# Side-chain substitutions in a minibinder against a Bacteroidota hotdog fold thioesterase

A surface made largely of loops and short stretches of strand presents a binder with mixed chemistry: nonpolar side chains to cover, charges to accommodate, and exposed backbone groups that must keep their water or find new partners. The site studied here, on a hotdog fold thioesterase from Bacteroidota, was of this kind. All structures and binding effects below came from computation rather than measurement.

Target sequence: MADSKKIWYADPTVESIEWMNANTLADSLHIRVTEIGSDYIKGTMPVDGRTKQPFGLLHGGASVALAETLGSIASFLMVNPDLFIGVGIEINANHIKAVTGGTVTGICKPIHAKGMNHIWEIRIFNDAEELVCISRFTCTIVSKARMLGK

Starting binder, 79 residues: SNKKYTFKEIINIFKHMAYLFGDDDSDEDEAVKLVKKYKKKGFDDEKNLEEMRKKMSKVFKGLADEDLEDVFDVVFRNR

Folding the sequences together gives this model.
């Protein structure tokens, strides 16, 4: 029998989580989750007028928005959504290589995804599969009832 | 929340919390054992819920006491 241990609370699919982007920053940047594995998620973002800086390069802030979006979704998938909500606490990024067009792909994997503080690593790649950004994202898990006031 | 949880749902919730906030597989078994014990004693008795919460806090080491109280409010008190 296949032995694939997922880290997620439920059995998410790309389709089941598409609602999370509607009317959000991710929708504005055309960020899309494209794959959910047992312990990672992948997403894409186009490099075009919505995501470029004035000199025609992918904006570093857009890369960070992709990273934070993937990490936030990952933490949401880790917990029972009736009981807990994730809140982003810190994100850092190093931009390694300029990108002038095409699509970037982010891969989000856990560094530490237990307890109340989740730390995610997001690596972002260009169309040539070269690393263009490395990010770490810290998401804290809080009681939904306490955060949203019952 | 106004949701009422079935016994099966309660088992799944606390088993998964032991996975997230406990140390190893024995914590999952202990969480399940505690849910079953307090099902027999009654979830509608506040003395039973307090006893259960105290025992569960030792299982869920990564979870703060006030967060565990919120879980109990939602799961057992329909809040």
């Amino acid at each position: 029998m296949a032995d694939s241990k997922k880290i997620w609370y439920a059995d998410p699919t790309v389709e089941s989580i598409e609602w999370m982007n509607a009317n959000t920053l991710a929708d504005s940047l055309h960020i899309r989750v494209t794959e959910i594995g047992s312990d990672y998620i992948k997403g894409t973002m186009p490099v075009d007028g919505r995501t470029k800086q004035p000199f025609g390069l992918l904006h570093g802030g857009a890369s960070v928005a992709l990273a934070e979006t993937l990490g936030s979704i990952a933490s949401f998938l880790m917990v029972n959504p009736d009981l807990f909500i994730g809140v982003g606490i810190e994100i850092n990024a190093n931009h390694i290589k300029a990108v002038t067009g095409g699509t970037v792909t982010g891969i989000c994997k856990p560094i530490h995804a237990k307890g109340m503080n989740h730390i995610w690593e997001i690596r972002i790649f260009n169309d040539a599969e070269e690393l263009v950004c490395i990010s770490r994202f810290t998401c804290t898990i809080v009681s939904k009832a306490r955060m949203l006031g019952k | 929340s106004n949701k009422k949880y079935t016994f099966k749902e309660i088992i799944n919730i606390f088993k998964h919390m032991a996975y997230l906030f406990g140390d190893d597989d024995s914590d999952e078994d202990e969480a399940v054992k505690l849910v079953k014990k307090y099902k027999k004693k009654g979830f509608d008795d506040e003395k039973n819920l307090e006893e259960m919460r105290k025992k569960m806090s030792k299982v869920f080491k990564g979870l703060a006491d006030e967060d565990l109280e919120d879980v109990f409010d939602v799961v057992f008190r329909n809040r």

The binder engaged the site mainly through helices 1 and 4 and nearby loops. Its nonpolar residues lay against target M78, L83, F84 and M116, while salt bridges reached target D82, R146 and K150. Each variant was compared with the parent sequence, meaning the best design up to that point. Substitutions always refer to the binder.

## 1. R79K

R79, at the binder's C-terminus, had no persistent contact with the target. Applied to the parent sequence, R79K was predicted to be binding-neutral and was not kept. Lysine also stayed clear of the target. The salt bridge from binder D73 to target K150 disappeared at no evident cost.

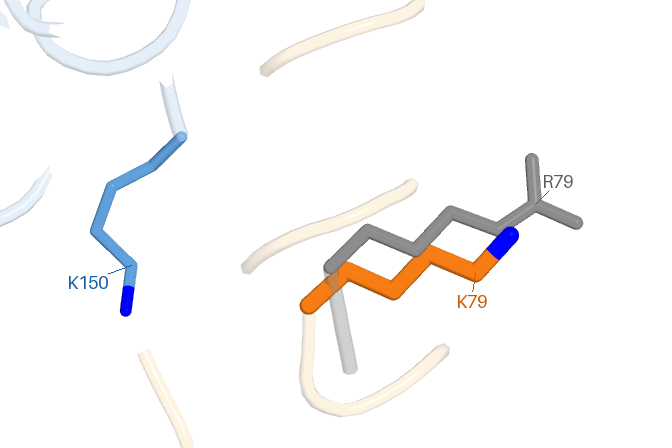
R79K near target K150, with the old side chain gray, the new one orange and target residues blue, as in all close-ups. In every panel, a dashed line is a polar contact in that particular model; some don't hold up in repeat predictions, and the text doesn't count them.

## 2. L20W, V71L, R79D

L20, in helix 1, rested against target M78 and shared a backbone hydrogen bond with target G115. V71, in helix 4, touched target F84, and R79 was free. With these substitutions in place, the binder was predicted to underperform the parent by a wide margin. No reliable bound arrangement emerged. Enlarging interface side chains may have caused crowding, but the individual effects could not be separated.

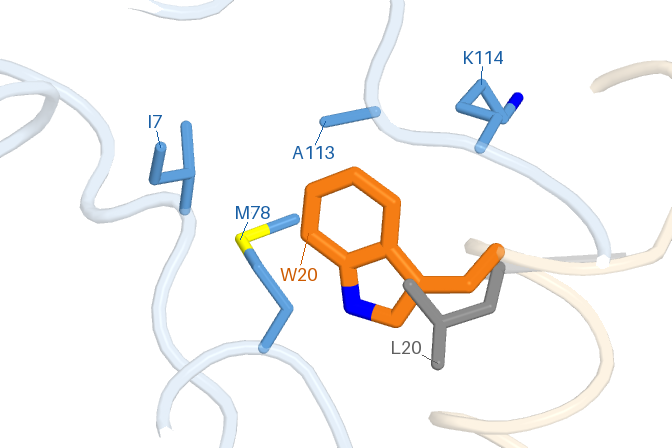
L20W with target I7, M78, A113 and K114.

## 3. R79H

With histidine replacing the non-contacting R79, affinity was predicted to stay put, and the parent was retained. H79 found no partner either. Binder V75 met target L83, while the bridges from binder K3 and D73 to target D82 and K150 lapsed, suggesting that neither was essential.

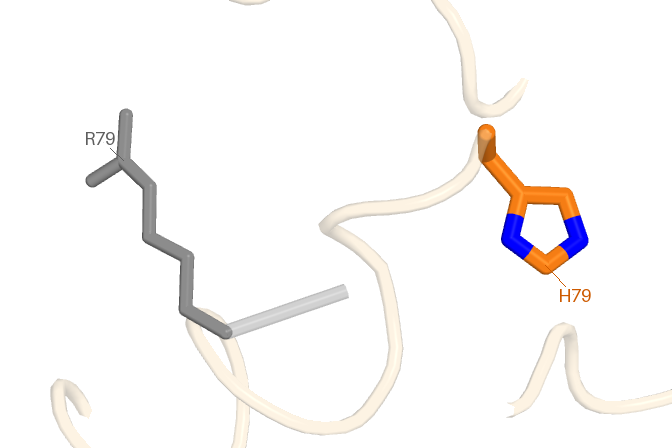
R79H, with the old binder laid onto the new pose and no target residue close enough to draw.

## 4. K3R, E69K

K3, in the N-terminal loop, formed a salt bridge with target D82; E69, in helix 4, had no lasting partner. Binding of this variant was expected to stay level with the parent, which was kept. Arginine preserved the positive charge and the bridge, and K69 remained outside the interface. The D73 bridge was again absent.

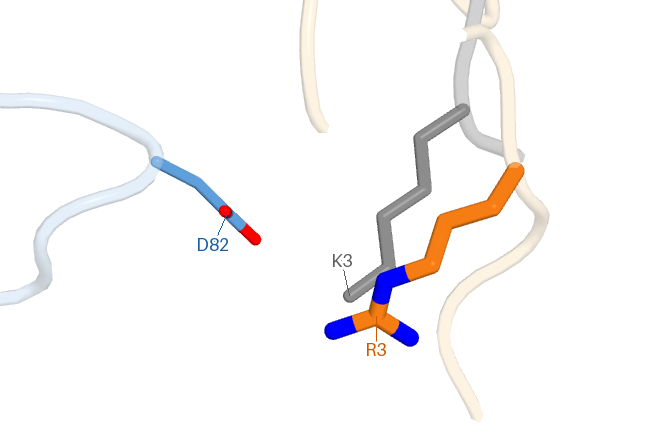
K3R with target D82.

## 5. L63A

L63, in the loop before helix 4, lay against target F84 and M116. In the model, L63A disfavored binding and was discarded. Alanine reached neither residue. Binder H16 and L20 gained contacts, but binder Y19 lost its backbone hydrogen bond to target K114, and binder V71 left target F84. Leucine probably both covered the nonpolar patch and steadied its neighbors.

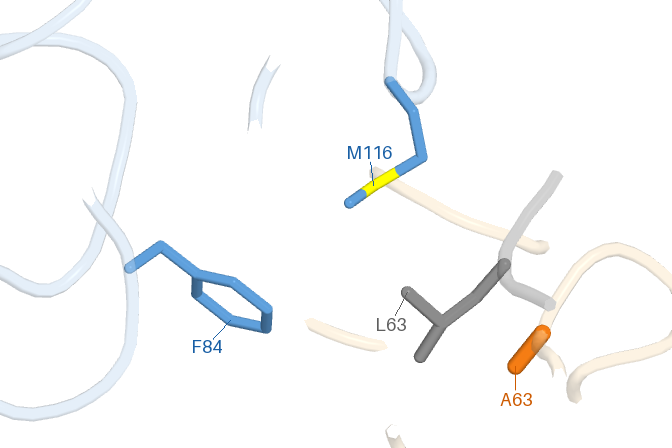
L63A with target F84 and M116.

## 6. K3V, I13F, E66W

K3 paired with target D82, I13 in helix 1 grazed target Y9, N80 and L83, and E66 in helix 4 brushed target R146. Carrying all three substitutions, the binder was predicted to underperform the parent. Its placement became uncertain, so contacts could not explain the result. The added aromatic bulk or the removed charges might have contributed.

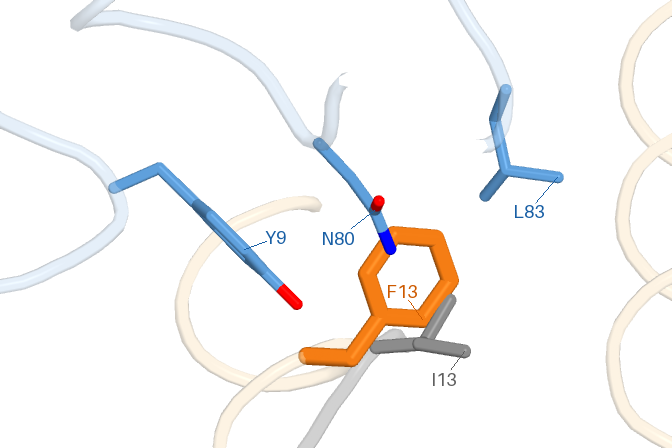
I13F with target Y9, N80 and L83.

## 7. H16F, L20F

H16, in helix 1, lay against target Y9 and hydrogen-bonded to the backbone of target M78, the residue that L20 also touched. With phenylalanine at both positions, predicted affinity fell sharply, and the variant was dropped. No dependable complex was obtained. Phenylalanine cannot replace histidine's hydrogen bond, and adjacent rings may have fitted poorly here.

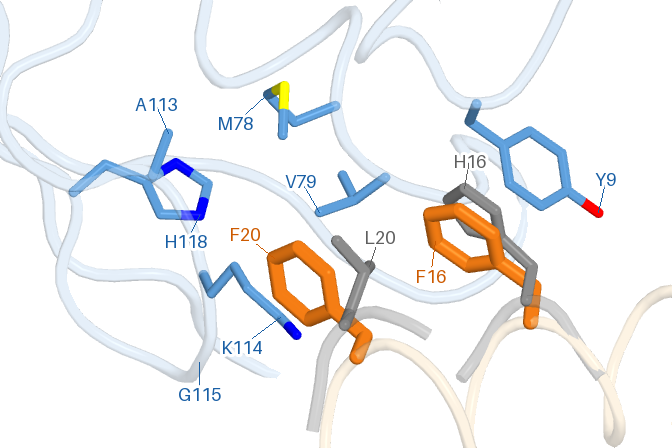
H16F and L20F with target Y9, M78, V79, K114 and G115 among the residues drawn.

## 8. D45N

D45 occupied a binder loop away from the interface. After its conversion to asparagine, binding was expected to remain level, and the parent stood. N45 was likewise out of contact, so the lost charge probably mattered little. The D73 bridge lapsed once more.

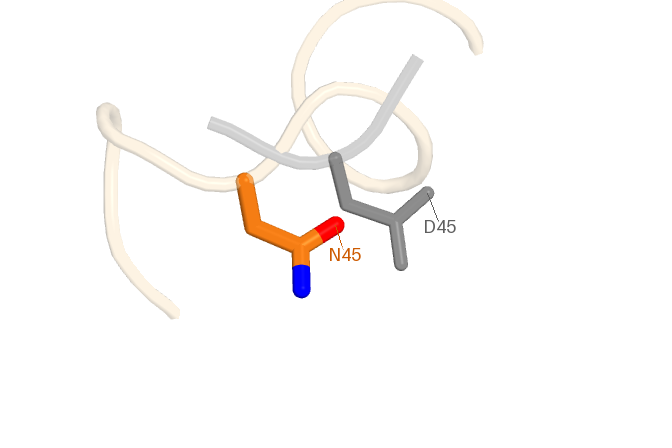
D45N, with no target residue close enough to draw.

## 9. F21L, D67E, V74L

F21, in helix 1, covered target F84, G115 and M116. In helix 4, D67 formed a salt bridge with target R146, and V74 touched target L83. Together, the substitutions were predicted to disfavor binding and were rejected. The binder could not be placed with confidence. Each change preserved chemical class, so altered shape was a plausible cause, though no single position could be blamed.

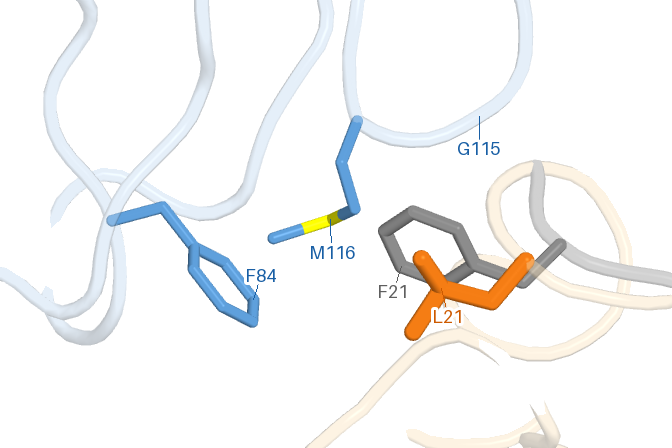
F21L with target F84, G115 and M116.

## 10. Y5F, F21W, V74A

Y5, in the N-terminal loop, hydrogen-bonded to target D82, while F21 and V74 made the nonpolar contacts just described. This variant was predicted to match the parent and was not adopted. W21 kept phenylalanine's partners and extended to target I141. F5 touched target D82 without a hydrogen bond, and A74 only skimmed target L83. Binder I13 and V75 moved against target L83, while binder L63 left target F84. Gains and losses may have cancelled.

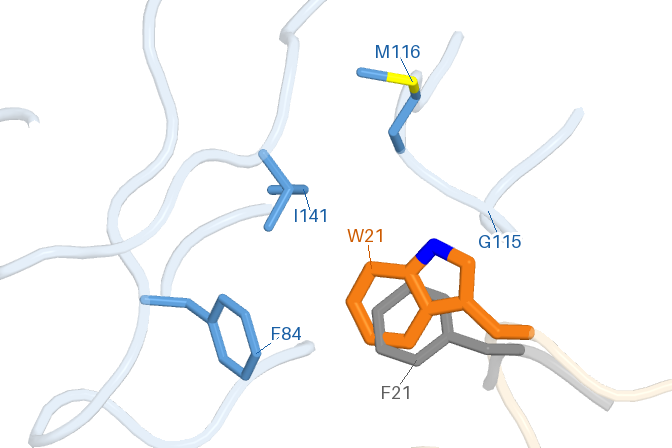
F21W with target F84, G115, M116 and I141.

## 11. L20Y, F21H, R79Q

L20 and F21 together spanned target M78, F84, G115 and M116, whereas R79 touched nothing. With these three replaced, predicted affinity decreased, and the parent was retained. Y20 lay against target K114 and G115 and hydrogen-bonded to the target M78 backbone, but binder H16 lost its own bond there. H21 no longer reached target F84, and Q79 stayed free. Displacing H16 or uncovering F84 could have accounted for the decline.

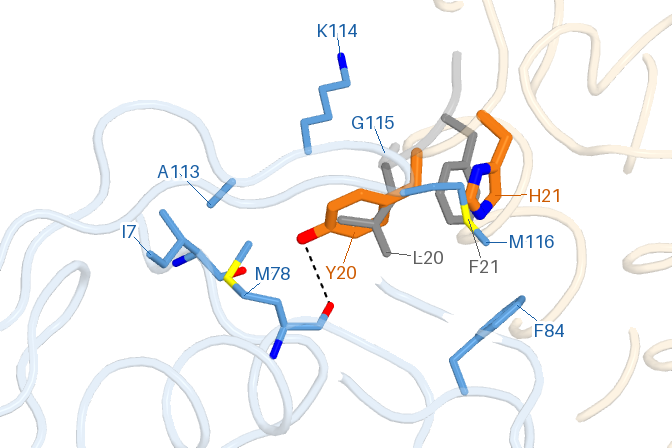
L20Y and F21H with target M78, F84, K114, G115 and M116 among the residues drawn.

## 12. F21G

This variant removed only the ring that covered target F84, G115 and M116. Binding was expected to decrease relative to the parent, so F21 stayed. Glycine made no lasting contact, and binder Y19, L63 and D73 also lost interactions. A large nonpolar side chain appeared to matter here, although glycine may additionally have loosened the helix.

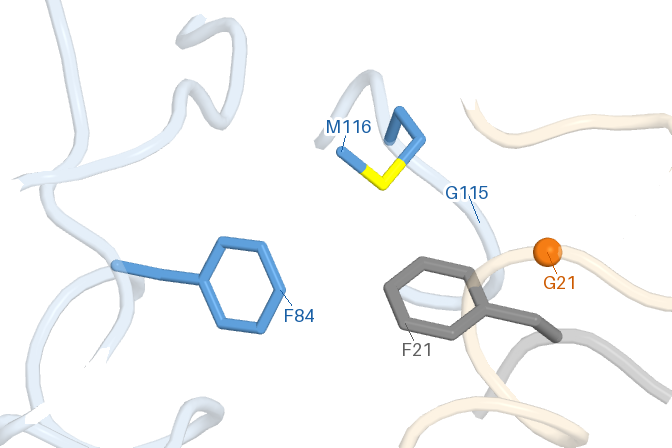
F21G with target F84, G115 and M116.

## 13. H16R

H16 touched target Y9 and hydrogen-bonded to the target M78 backbone. Applied to the parent, H16R was predicted to favor binding, and the variant became the new parent. Arginine kept both interactions and added a hydrogen bond to the backbone of target I7, while binder Y19 lost its bond to target K114. The long side chain and its guanidinium donors probably suited the task of bridging separate stretches of backbone.

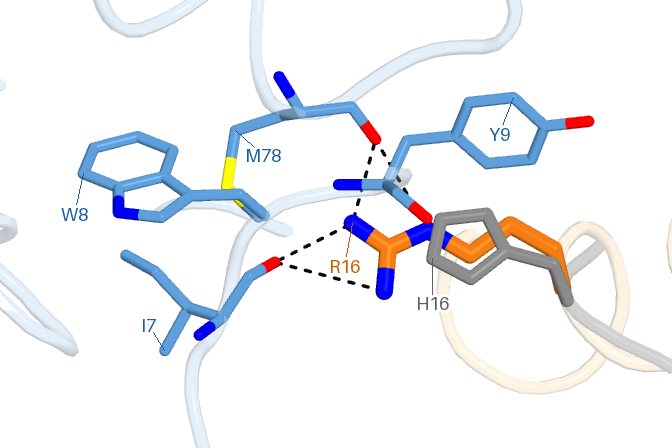
H16R with target I7, W8, Y9 and M78.

## 14. G62N, D67H

G62, in the loop before helix 4, grazed target M116, and D67 paired with target R146. With both substitutions in place, the binder was predicted to outperform the parent, and both were carried forward. N62 lightly touched target G115 and M116. H67 gave up the salt bridge and settled against target M116, V142 and S143. Binder I13, M17 and L20 gained contacts with target L83, F84 and V79, respectively, while binder Y5 lost its hydrogen bond and L63 left target F84. Broader packing may have outweighed the ion pair, though neither substitution was tested alone.

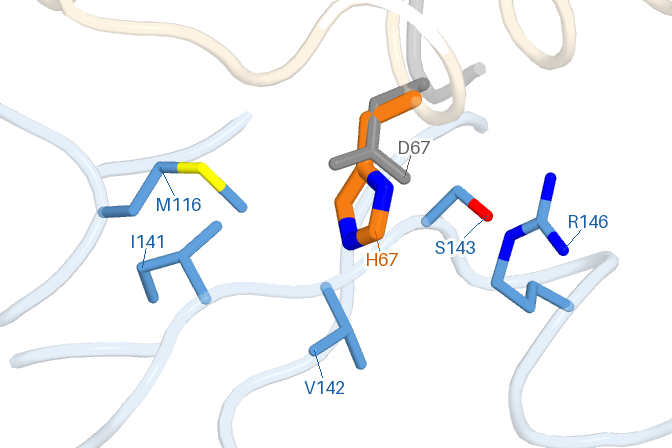
D67H with target M116, I141, V142, S143 and R146.

## 15. K33R

K33, in helix 2, did not engage the target. With arginine there, affinity was predicted to hold steady, and the change was not kept. R33 also remained outside the interface. The bond from binder Y5 to target D82 returned without apparent benefit.

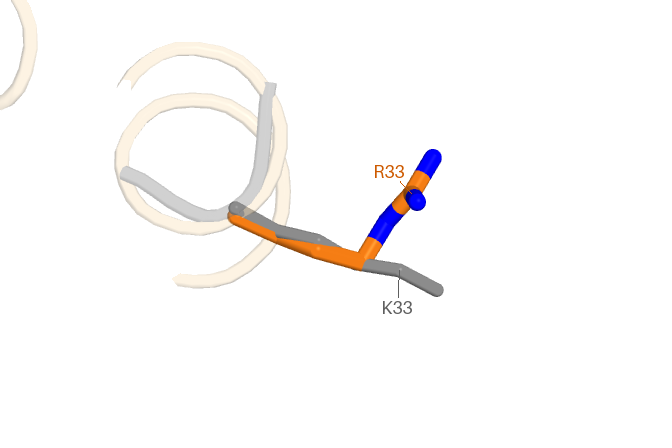
K33R, with no target residue close enough to draw.

## 16. L20N, K39H, E46D

L20 now lay against target V79 and retained its backbone bond to target G115. K39 in helix 2 and E46 in helix 3 had no target partners. Binding of this variant was expected to increase relative to the parent, and all three substitutions were adopted. N20 kept the G115 bond and added one to the target M78 backbone, and binder F21 reached target I141. H39 and D46 remained out of contact. A compact amide may have satisfied the backbone without disturbing its neighbors, but its contribution was not isolated.

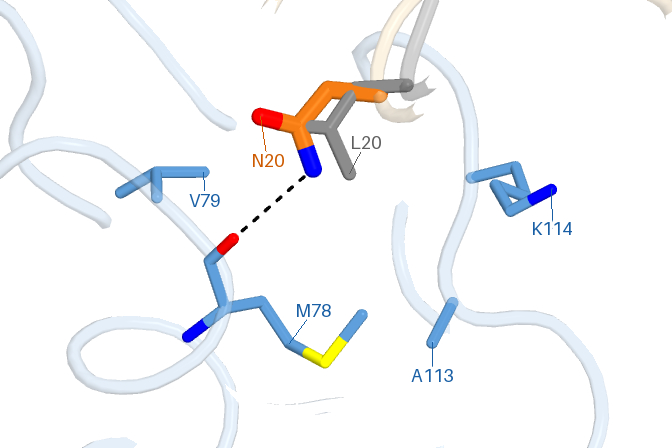
L20N with target M78, V79, A113 and K114.

## Final design

The best design combined H16R, L20N, K39H, E46D, G62N and D67H. It was predicted to bind far better than the starting binder, with a confidently modelled interface.

Final sequence: SNKKYTFKEIINIFKRMAYNFGDDDSDEDEAVKLVKKYHKKGFDDDKNLEEMRKKMSKVFKNLADEHLEDVFDVVFRNR

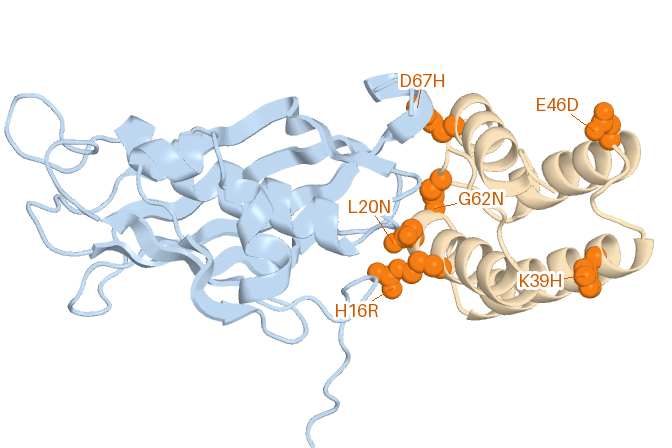
The final complex, with the target pale blue, the binder pale orange and side chains that differ from the start as orange spheres.

## What the predictions favored

The predictions favored nonpolar cover over target F84 and M116, with a large aromatic at binder position 21 and leucine at 63; truncating either alone weakened predicted binding. Binder M17 and V71 also met target F84, and I13 and V74 covered target L83.

Beside this patch, the target backbone at I7 and M78 was best served by hydrogen-bond donors: arginine at binder position 16 and, less certainly, asparagine at 20. Every variant with an aromatic at 20 fared worse, although each carried other changes. Histidine at binder position 67 fitted against target M116, V142 and S143, while binder D70 engaged target S143 and R146.

The salt bridges to target D82 and K150 appeared dispensable, and single changes at binder positions 33, 45 and 79 offered nothing. The models thus favored keeping the nonpolar center filled, pairing the exposed target backbone with polar side chains, and avoiding bulky rings at binder position 20.